Biochemist: The target is the bacterial sulfurtransferase complex subunit TusB: MLHTINKSPFGSSSFETSARFLQPGDPILFIEDGVYAVQANNKFSVALTNILKNNQVYALVPDLNARGISEITDGVTSIEYEGFVELVEKHQVNSWL

The starting nanobody, numbered sequentially along its chain, is: QVQLVESGGGLVQAGGSLRLSCAASGSTSDFYFMGWYRQAPGKQRDFLAVIKSDDSTSYADSVKGRFTISRDNAKNTAYLQMNSLKVEDTAVYYCAALGWSHQMRVYWGQGTQVTVSS

Folding the sequences together gives this model.
């Protein structure tokens, strides 16, 4: 199951709620305002580090660049739109809209 | 069911222009984005451009300033205007769309050949 988060963790519970339903091996992808969750050294960094123990964590580069985010939490994989398409093709998707 | 059909490919001289179209049929109002990719023989598929439902766009660095993506919502059609074409732009060009819902899905067109001669 691929989990996609498009809302900021500072203004929505989507990240926190999705974390409760993550299974080991489920990838999580942050897009749009969701990418604020992966900015280095924010209040969500500890939760992401714990998730990274059992889950792949992705963030979309165009959305990071649009928001001026250059430093991301260690272990988070930044991907382009090709990587986004590949993830969606490989998994059933749960969108936390 | 959704189908994507590309058109507008062909042979063009270097420095020339082409406009590609991607017409979507079926239930297409739910696309998260529509975009263009290309694949040259022996190479990986390359991302080129995307237009999202809010009309925001993103481009690969290799085509910025030369290619422009746009859409016509009334026709469910995305366009790729390609200017200042180079021999290295020769490839099969694919339209893709990402379906918007709780269960996202990627749709691909069949591809249209673009050949740029020197």
């Amino acid at each position: 199951m691929l989990h996609t988060i498009n809302k900021s963790p500072f203004g929505s519970s989507s990240f926190e709620t999705s974390a409760r339903f993550l299974q080991p091996g489920d990838p999580i992808l942050f897009i749009e305002d969701g990418v604020y969750a992966v900015q280095a050294n924010n209040k969500f960094s500890v939760a992401l580090t714990n998730i990274l123990k059992n889950n792949q964590v992705y963030a979309l580069v165009p959305d990071l660049n649009a928001r001026g985010i250059s430093e991301i939490t260690d272990g988070v994989t930044s991907i382009e739109y090709e990587g986004f398409v590949e993830l969606v093709e490989k998994h059933q998707v749960n969108s936390w809209l | 069911q959704v189908q994507l059909v590309e058109s507008g490919g062909g042979l063009v001289q270097a420095g020339g222009s082409l406009r590609l179209s991607c017409a979507a049929s079926g239930s297409t109002s739910d696309f998260y984005f529509m975009g263009w990719y290309r694949q040259a023989p022996g190479k990986q598929r390359d991302f080129l451009a995307v237009i999202k439902s809010d009309d925001s766009t993103s481009y690969a660095d290799s085509v910025k300033g030369r290619f422009t993506i746009s859409r016509d919502n009334a026709k469910n059609t995305a366009y790729l205007q390609m200017n200042s074409l180079k021999v290295e732009d020769t490839a099969v060009y694919y339209c893709a769309a990402l379906g918007w819902s709780h269960q996202m899905r990627v749709y691909w067109g069949q591809g249209t050949q673009v050949t740029v001669s020197s």

Structural biologist: Every structure and every effect on binding here comes from computation, not from experiment.

Biochemist: What happens with lysine in place of the binder's Tyr32 in CDR1 and arginine in place of Ser101 in CDR3?

Structural biologist: Tyr32 rests on the target's Ile31, Glu32 and Phe84, while Ser101 grazes its Ser95. Predicted affinity falls, so both substitutions are dropped. The model cannot place this binder reliably, leaving no contacts to explain why.

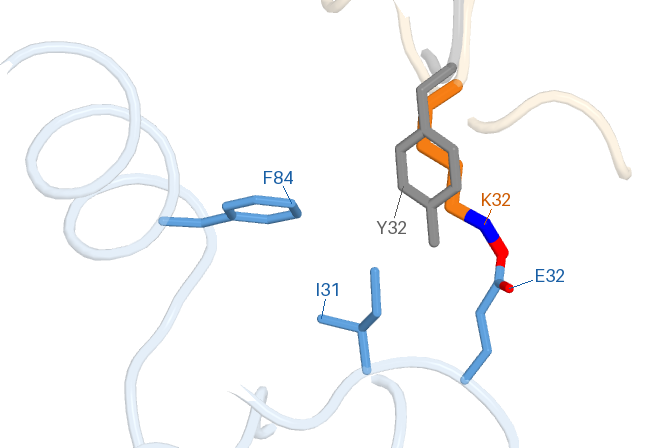
Lysine in place of Tyr32 near target Ile31, Glu32 and Phe84, with the old side chain gray, the new orange and target residues blue. Only one of the repeated predictions is pictured each time, with dashes for its possible hydrogen bonds; the discussion ignores those that don't recur across predictions.

Biochemist: And isoleucine in place of Ser58 in CDR2, with tryptophan in place of Leu98 in CDR3?

Structural biologist: Ser58 touches target Tyr81, and Leu98 lies against target Phe84 and Val88. Predicted affinity falls below that of the start. No dependable binding arrangement emerges, so crowding by the tryptophan is only a guess.

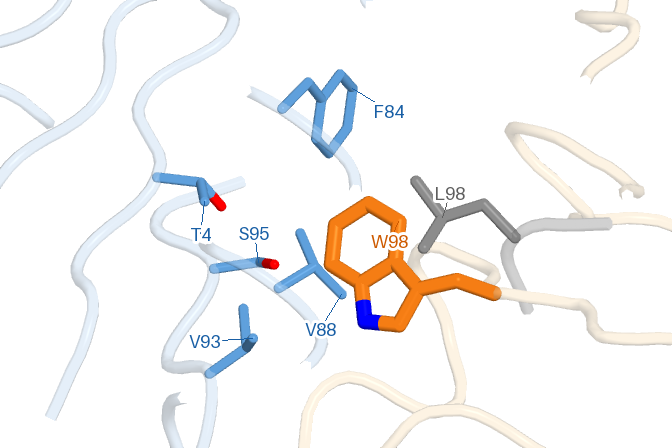
Tryptophan in place of Leu98, near target Phe84, Val88 and Val93.

Biochemist: What about arginine in place of Ser56 and aspartate in place of Ser58, both in CDR2?

Structural biologist: Ser56 has no lasting partner, and Ser58 meets target Tyr81. Predicted affinity rises, making this the best design so far. Asp58 stays on Tyr81, and framework Arg45 gains a salt bridge to target Glu82. That may outweigh Arg56 sitting near the target's similarly charged Arg67.

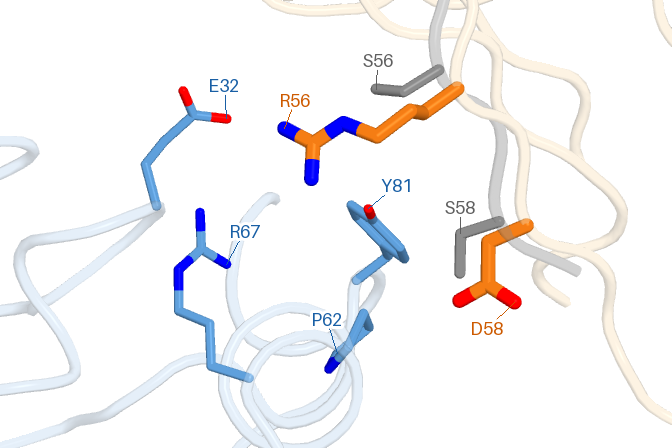
Arginine and aspartate in place of Ser56 and Ser58, near target Pro62, Arg67 and Tyr81.

Biochemist: From there, how about asparagine in place of Arg56 and isoleucine in place of Leu98?

Structural biologist: Arg56 is near target Arg67, and Leu98 covers target Phe84 and Val88. Predicted affinity holds about level, and neither is kept. The like-charge pairing disappears, but so do the Val88 contact and binder Arg45's salt bridge, perhaps cancelling any benefit.

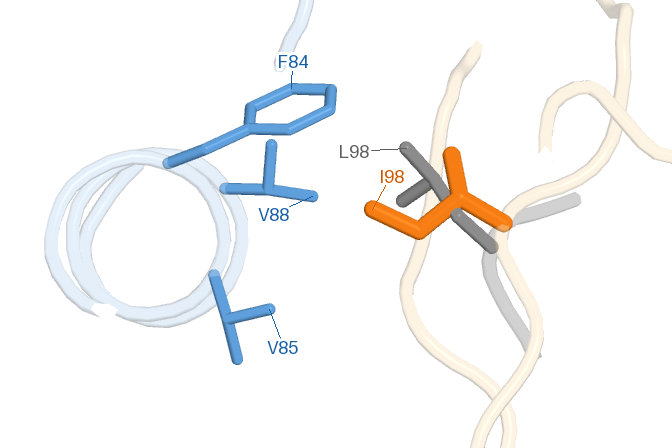
Isoleucine in place of Leu98, near target Phe84, Val85 and Val88.

Biochemist: Suppose arginine goes in place of each of Lys52 in CDR2 and Trp100 and His102 in CDR3.

Structural biologist: On the target, Lys52 pairs with Asp63, Trp100 leans on Asn6 and Leu97, and His102 bonds backbone to backbone with Ser95. Predicted affinity rises, and all three carry forward. Arg52 keeps Asp63 while packing against and hydrogen-bonding to target Tyr81, Arg100 forms a salt bridge with target Glu32, and Arg102 bonds further to Ser95. Arginine's reach and charge probably suit this acidic surface, though the credit cannot be divided.

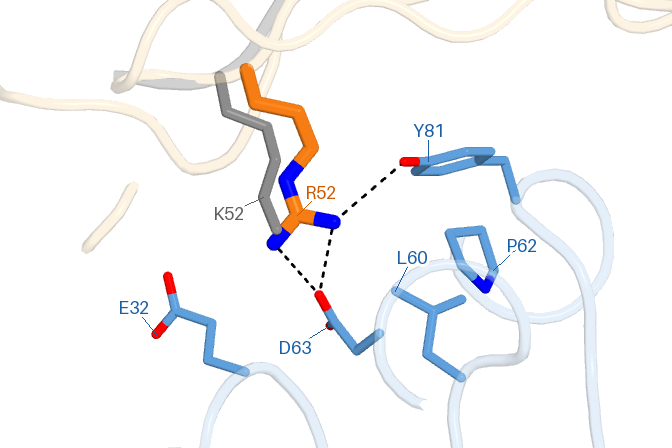
Arginine in place of Lys52, near target Glu32, Asp63 and Tyr81.

Biochemist: Within CDR3, what of tryptophan in place of Leu98, histidine in place of Arg100 and asparagine in place of Arg105?

Structural biologist: Leu98 contacts the target's Phe84 and Val88, Arg100 pairs with its Glu32, and Arg105 skims Val88. Predicted affinity falls sharply. Trp98 lies on target Phe84 and Val85, while His100 and Asn105 find no stable partners. The lost salt bridge and disturbed packing nearby are plausible causes.

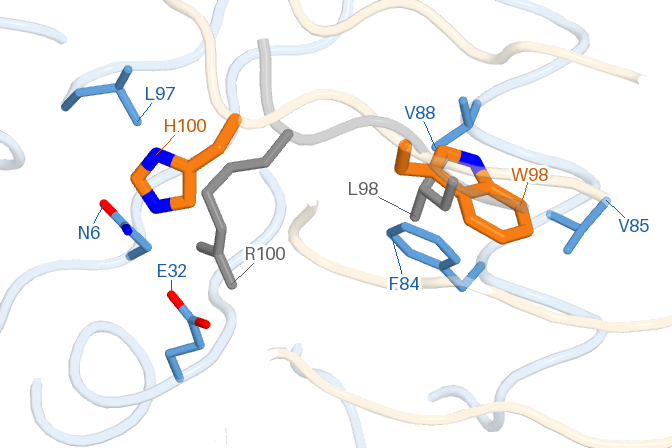
Tryptophan and histidine in place of Leu98 and Arg100, near target Glu32, Phe84 and Val88.

Biochemist: And lysine in place of Arg52, with proline in place of Arg102?

Structural biologist: Arg52 holds target Asp63 and Tyr81, and Arg102 bonds to target Ser95. There is a large fall in predicted affinity, and the binder's placement becomes uncertain. Proline lacks a backbone amide hydrogen and might disrupt the Ser95 pairing, but no contacts confirm that.

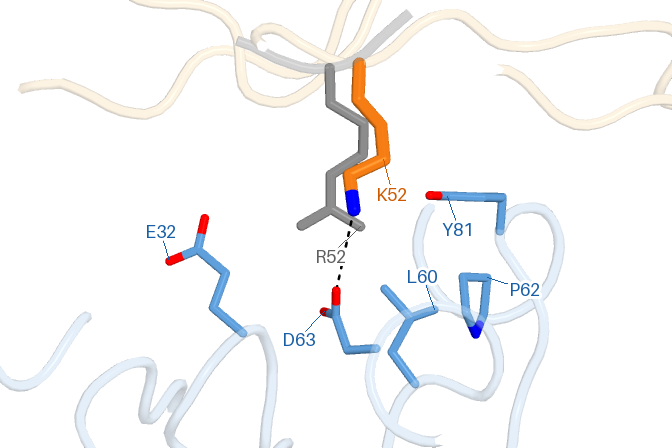
Lysine in place of Arg52, near target Asp63 and Tyr81.

Biochemist: How about asparagine in place of Tyr32 and isoleucine in place of Leu98?

Structural biologist: Tyr32 lies on target Ile31 and Glu32, and Leu98 on target Phe84 and Val88. Predicted affinity is essentially unchanged, so the best design so far stands. Asn32 only brushes its neighbours and Ile98 keeps just Phe84, suggesting that the lost packing is dispensable.

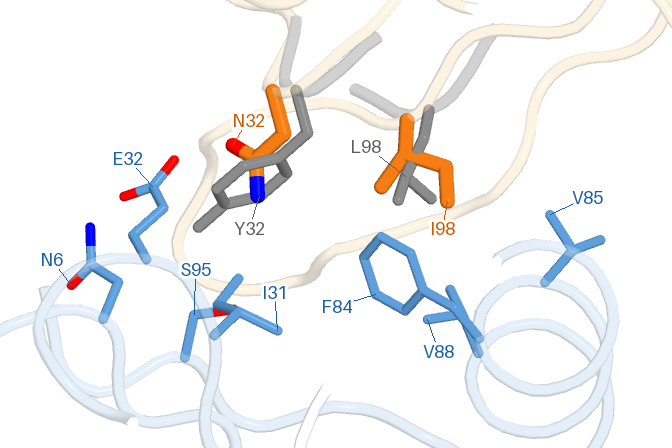
Asparagine and isoleucine in place of Tyr32 and Leu98, near target Ile31, Glu32 and Phe84.

Biochemist: What follows from isoleucine in place of Asp58 and tyrosine in place of both Arg100 and Ser101?

Structural biologist: Asp58 hydrogen-bonds to the target's Tyr81, Arg100 pairs with its Glu32, and Ser101 has a backbone hydrogen bond with its Ser95. Predicted affinity falls steeply. Ile58 touches target Pro62 and Tyr81, Tyr100 hydrogen-bonds to Glu32, and Tyr101 reaches target Asn6 and Leu97. These apparently cannot repay losing the salt bridge and binder Arg102's bonds to Ser95.

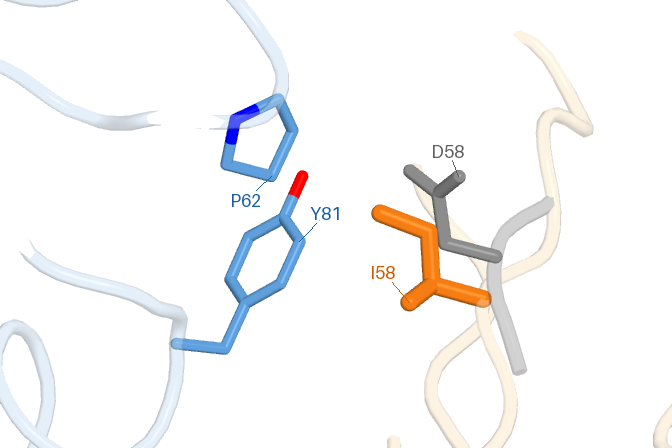
Isoleucine in place of Asp58, near target Pro62 and Tyr81.

Biochemist: And methionine in place of Arg100, with asparagine in place of Gln103 in CDR3?

Structural biologist: Arg100 bridges to target Glu32, while Gln103 hardly reaches target Val93. Here predicted affinity falls. Asn103 remains marginal, Met100 has no steady partner, and bonding to target Ser95 thins. Length without charge seems insufficient at position 100.

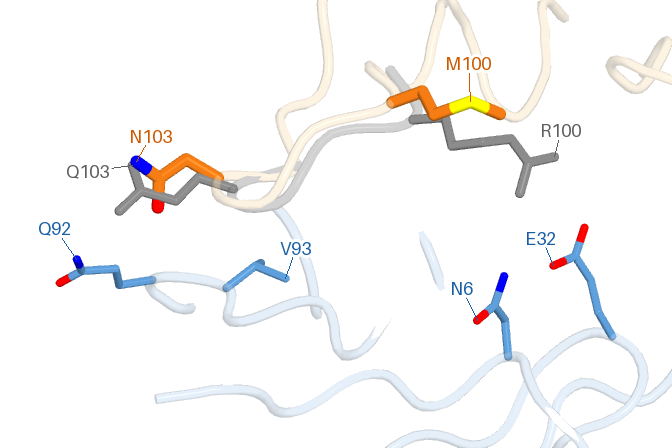
Methionine and asparagine in place of Arg100 and Gln103, near target Glu32 and Val93.

Biochemist: What about leucine in place of Phe33 in CDR1, with isoleucine in place of Leu98?

Structural biologist: Phe33 spans target Tyr81, Phe84 and Val85, and Leu98 meets target Phe84 and Val88. Predicted affinity rises, and both are kept. Leu33 retains Tyr81 and Phe84, Ile98 retains Phe84, and binder Arg56 gains a hydrogen bond to target Pro62's backbone. The smaller residue at 33 may let the surfaces settle together, but its effect isn't isolated.

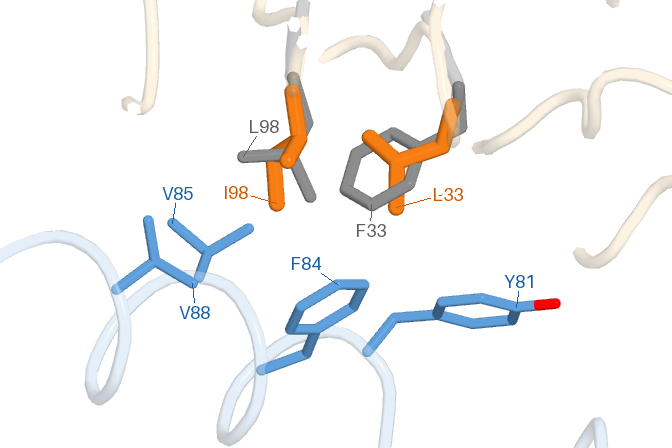
Leucine and isoleucine in place of Phe33 and Leu98, near target Tyr81, Phe84 and Val85.

Biochemist: Take histidine in place of Arg52, arginine in place of neighbouring Ser53 and isoleucine in place of Arg102.

Structural biologist: Arg52 engages the target's Asp63 and Tyr81, Ser53 grazes its Glu32, and Arg102 bonds to its Ser95. This design's predicted affinity falls. Ile102 preserves those bonds, and Arg53 finds no partner. His52 still touches Tyr81 but loses the hydrogen bond and salt bridge, which is the likeliest cost.

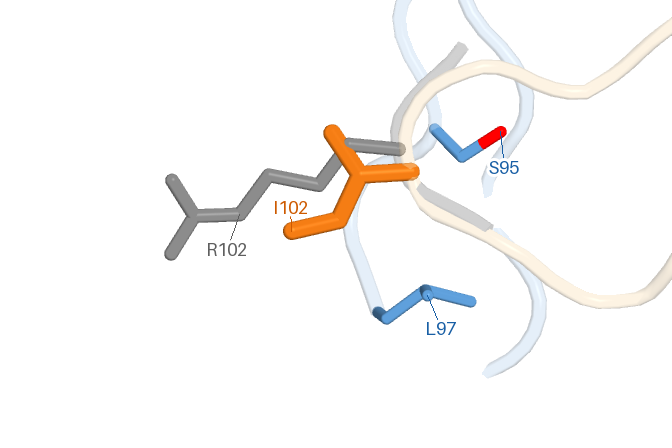
Isoleucine in place of Arg102, near target Ser95 and Leu97.

Biochemist: And leucine in place of Tyr32, with asparagine in place of Gln103?

Structural biologist: Tyr32 sits against target Ile31 and Glu32, and Gln103 skims target Val93. Predicted affinity barely moves, and neither is adopted. Both replacements reproduce the old contacts, which probably explains the tie.

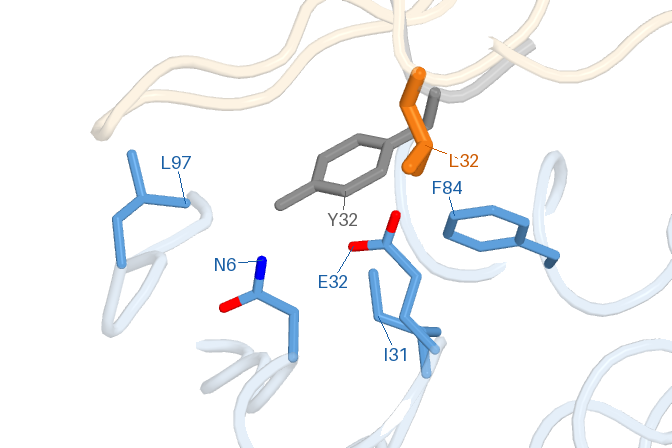
Leucine in place of Tyr32, near target Ile31, Glu32 and Phe84.

Biochemist: What of aspartate in place of Ser53, alanine in place of Arg102 and asparagine in place of Gln103?

Structural biologist: Ser53 and Gln103 lightly touch target Glu32 and Val93 respectively, and Arg102 bonds to target Ser95. The result is a fall in predicted affinity. Asn103 changes little, but Ala102 keeps only the backbone pairing, and binder Asp53 and Asp58 lie near target Glu32 and Glu80. Repulsion may contribute.

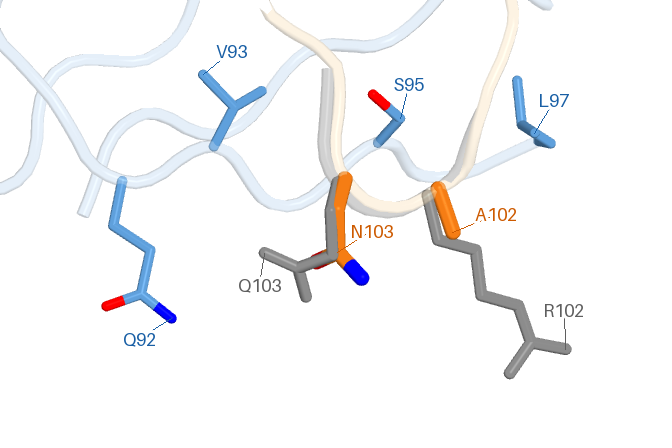
Alanine and asparagine in place of Arg102 and Gln103, near target Val93 and Ser95.

Biochemist: How about asparagine in place of Arg100 and threonine in place of Arg102?

Structural biologist: Those arginines hold target Glu32 and Ser95 respectively. Predicted affinity falls a long way. Asn100 merely brushes target Leu97, and Thr102 retains just the backbone pairing. Binder Arg52 picks up Glu32, seemingly without making up for Arg100.

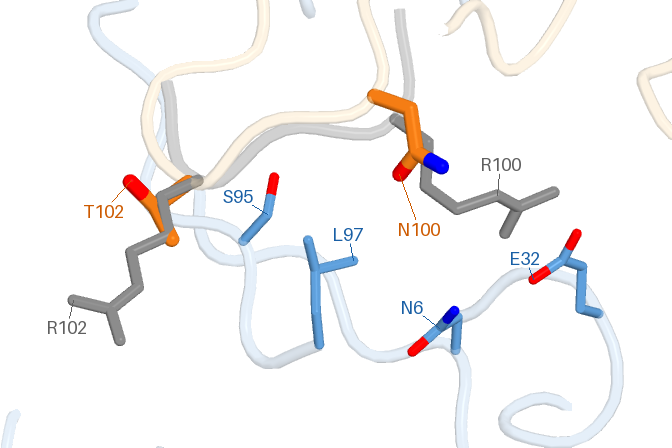
Asparagine and threonine in place of Arg100 and Arg102, near target Glu32, Ser95 and Leu97.

Biochemist: And isoleucine in place of Arg56, with histidine in place of both Ser101 and Arg102?

Structural biologist: Arg56, though near target Arg67, now bonds to target Pro62 and Asp63, while the other two bond to target Ser95. Predicted affinity falls heavily. Ile56 scarcely meets target Tyr81, His101 rests on target Leu97, and His102 disengages. Losing polar anchors in both loops probably accounts for it.

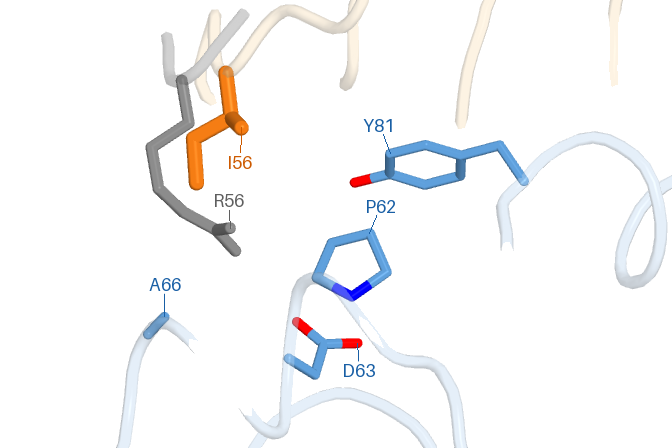
Isoleucine in place of Arg56, near target Pro62, Asp63 and Tyr81.

Biochemist: What about leucine in place of Tyr32, lysine in place of Arg56 and tyrosine in place of Asp58?

Structural biologist: On the target, Tyr32 touches Ile31 and Glu32, Arg56 holds Pro62 and Asp63, and Asp58 meets Tyr81. Predicted affinity falls. Leu32 makes only glancing contact, Lys56 lets go, and Tyr58 covers Pro62 and Tyr81, while binder Arg52 loses its hydrogen bond to Tyr81. The weakened CDR2 network looks responsible.

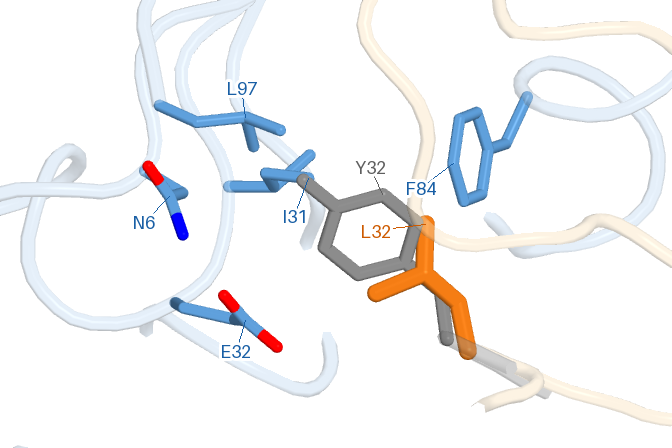
Leucine in place of Tyr32, near target Ile31, Glu32 and Phe84.

Biochemist: Consider leucine in place of Tyr32 with, in CDR3, threonine in place of Gly99 and alanine in place of Val106.

Structural biologist: Tyr32 contacts target Ile31 and Glu32, Gly99 has no regular partner, and Val106 meets target Val85, Val88 and Glu89. Predicted affinity rises, giving a new best design so far. Leu32 shifts onto target Phe84, Ala106 keeps Val88 and Glu89, and framework Tyr37 reaches target Glu82. Thr99 has no partner either but might stiffen the loop. Several polar bonds vanish, so the contacts don't fully explain the gain.

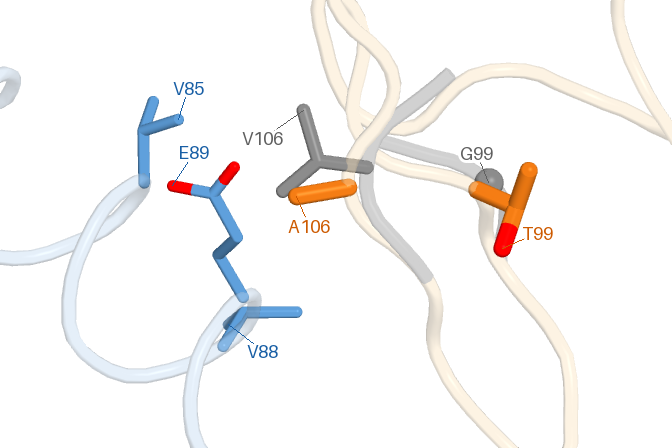
Threonine and alanine in place of Gly99 and Val106, near target Val85, Val88 and Glu89.

Biochemist: And isoleucine in place of Leu32, glutamate in place of Arg52 and asparagine in place of Gln103?

Structural biologist: Leu32 rests on the target's Phe84, Arg52 holds its Asp63 and Tyr81, and Gln103 grazes its Val93. Predicted affinity falls markedly. Ile32 and Asn103 keep the old contacts. Glu52 still bonds to Tyr81 but faces Asp63 with a like charge, so charge reversal is the probable cause.

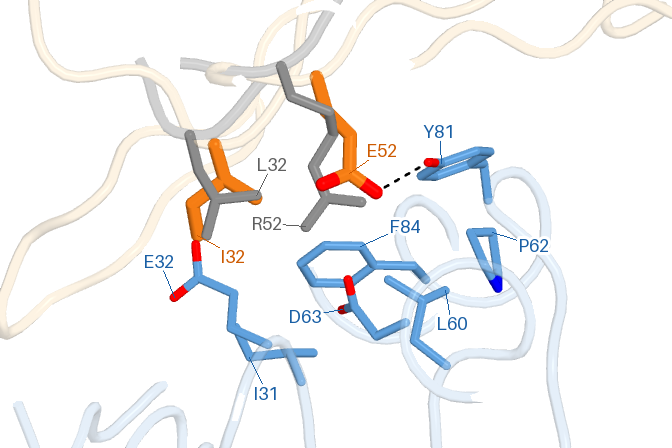
Isoleucine and glutamate in place of Leu32 and Arg52, near target Asp63, Tyr81 and Phe84.

Biochemist: Which design is best overall?

Structural biologist: The one that adds Leu32, Thr99 and Ala106 to the earlier Leu33, Arg52, Arg56, Asp58, Ile98, Arg100 and Arg102. Its interface is confidently modelled, and its predicted affinity is far above the start's: QVQLVESGGGLVQAGGSLRLSCAASGSTSDFLLMGWYRQAPGKQRDFLAVIRSDDRTDYADSVKGRFTISRDNAKNTAYLQMNSLKVEDTAVYYCAAITRSRQMRAYWGQGTQVTVSS

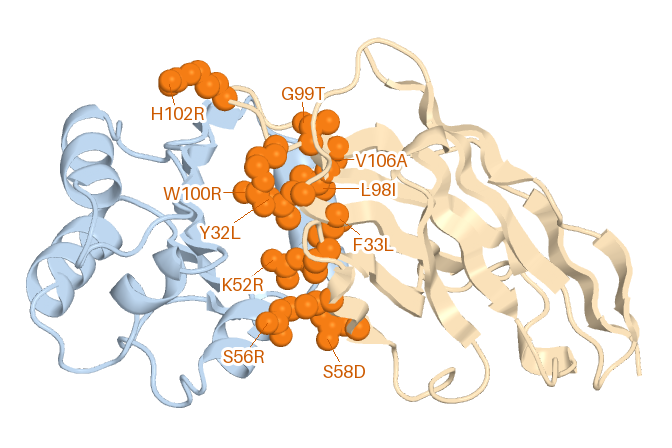
The final complex, with the target pale blue, the binder pale orange and side chains that differ from the start as orange spheres.

Biochemist: So what does this target want from a binder?

Structural biologist: The predictions favor arginine at binder position 52, facing target Asp63 and Tyr81, and at 100, facing target Glu32. They also favor backbone hydrogen bonds from 101 and 102 to target Ser95, with serine and arginine in those positions. The target's helical patch of Tyr81, Phe84, Val85 and Val88 suits modest hydrophobic side chains at 32, 33, 98, 104 and 106, flanked by the binder's Phe47, Asp58 and Trp108.

They disfavor acidic residues at 52 or 53, removing the charge at 100, tryptophan at 98, proline at 102, and isoleucine or tyrosine at 58. Since every design combines substitutions, each preference is an inference, with Arg100 among the best supported: predicted affinity falls in every design that replaces it.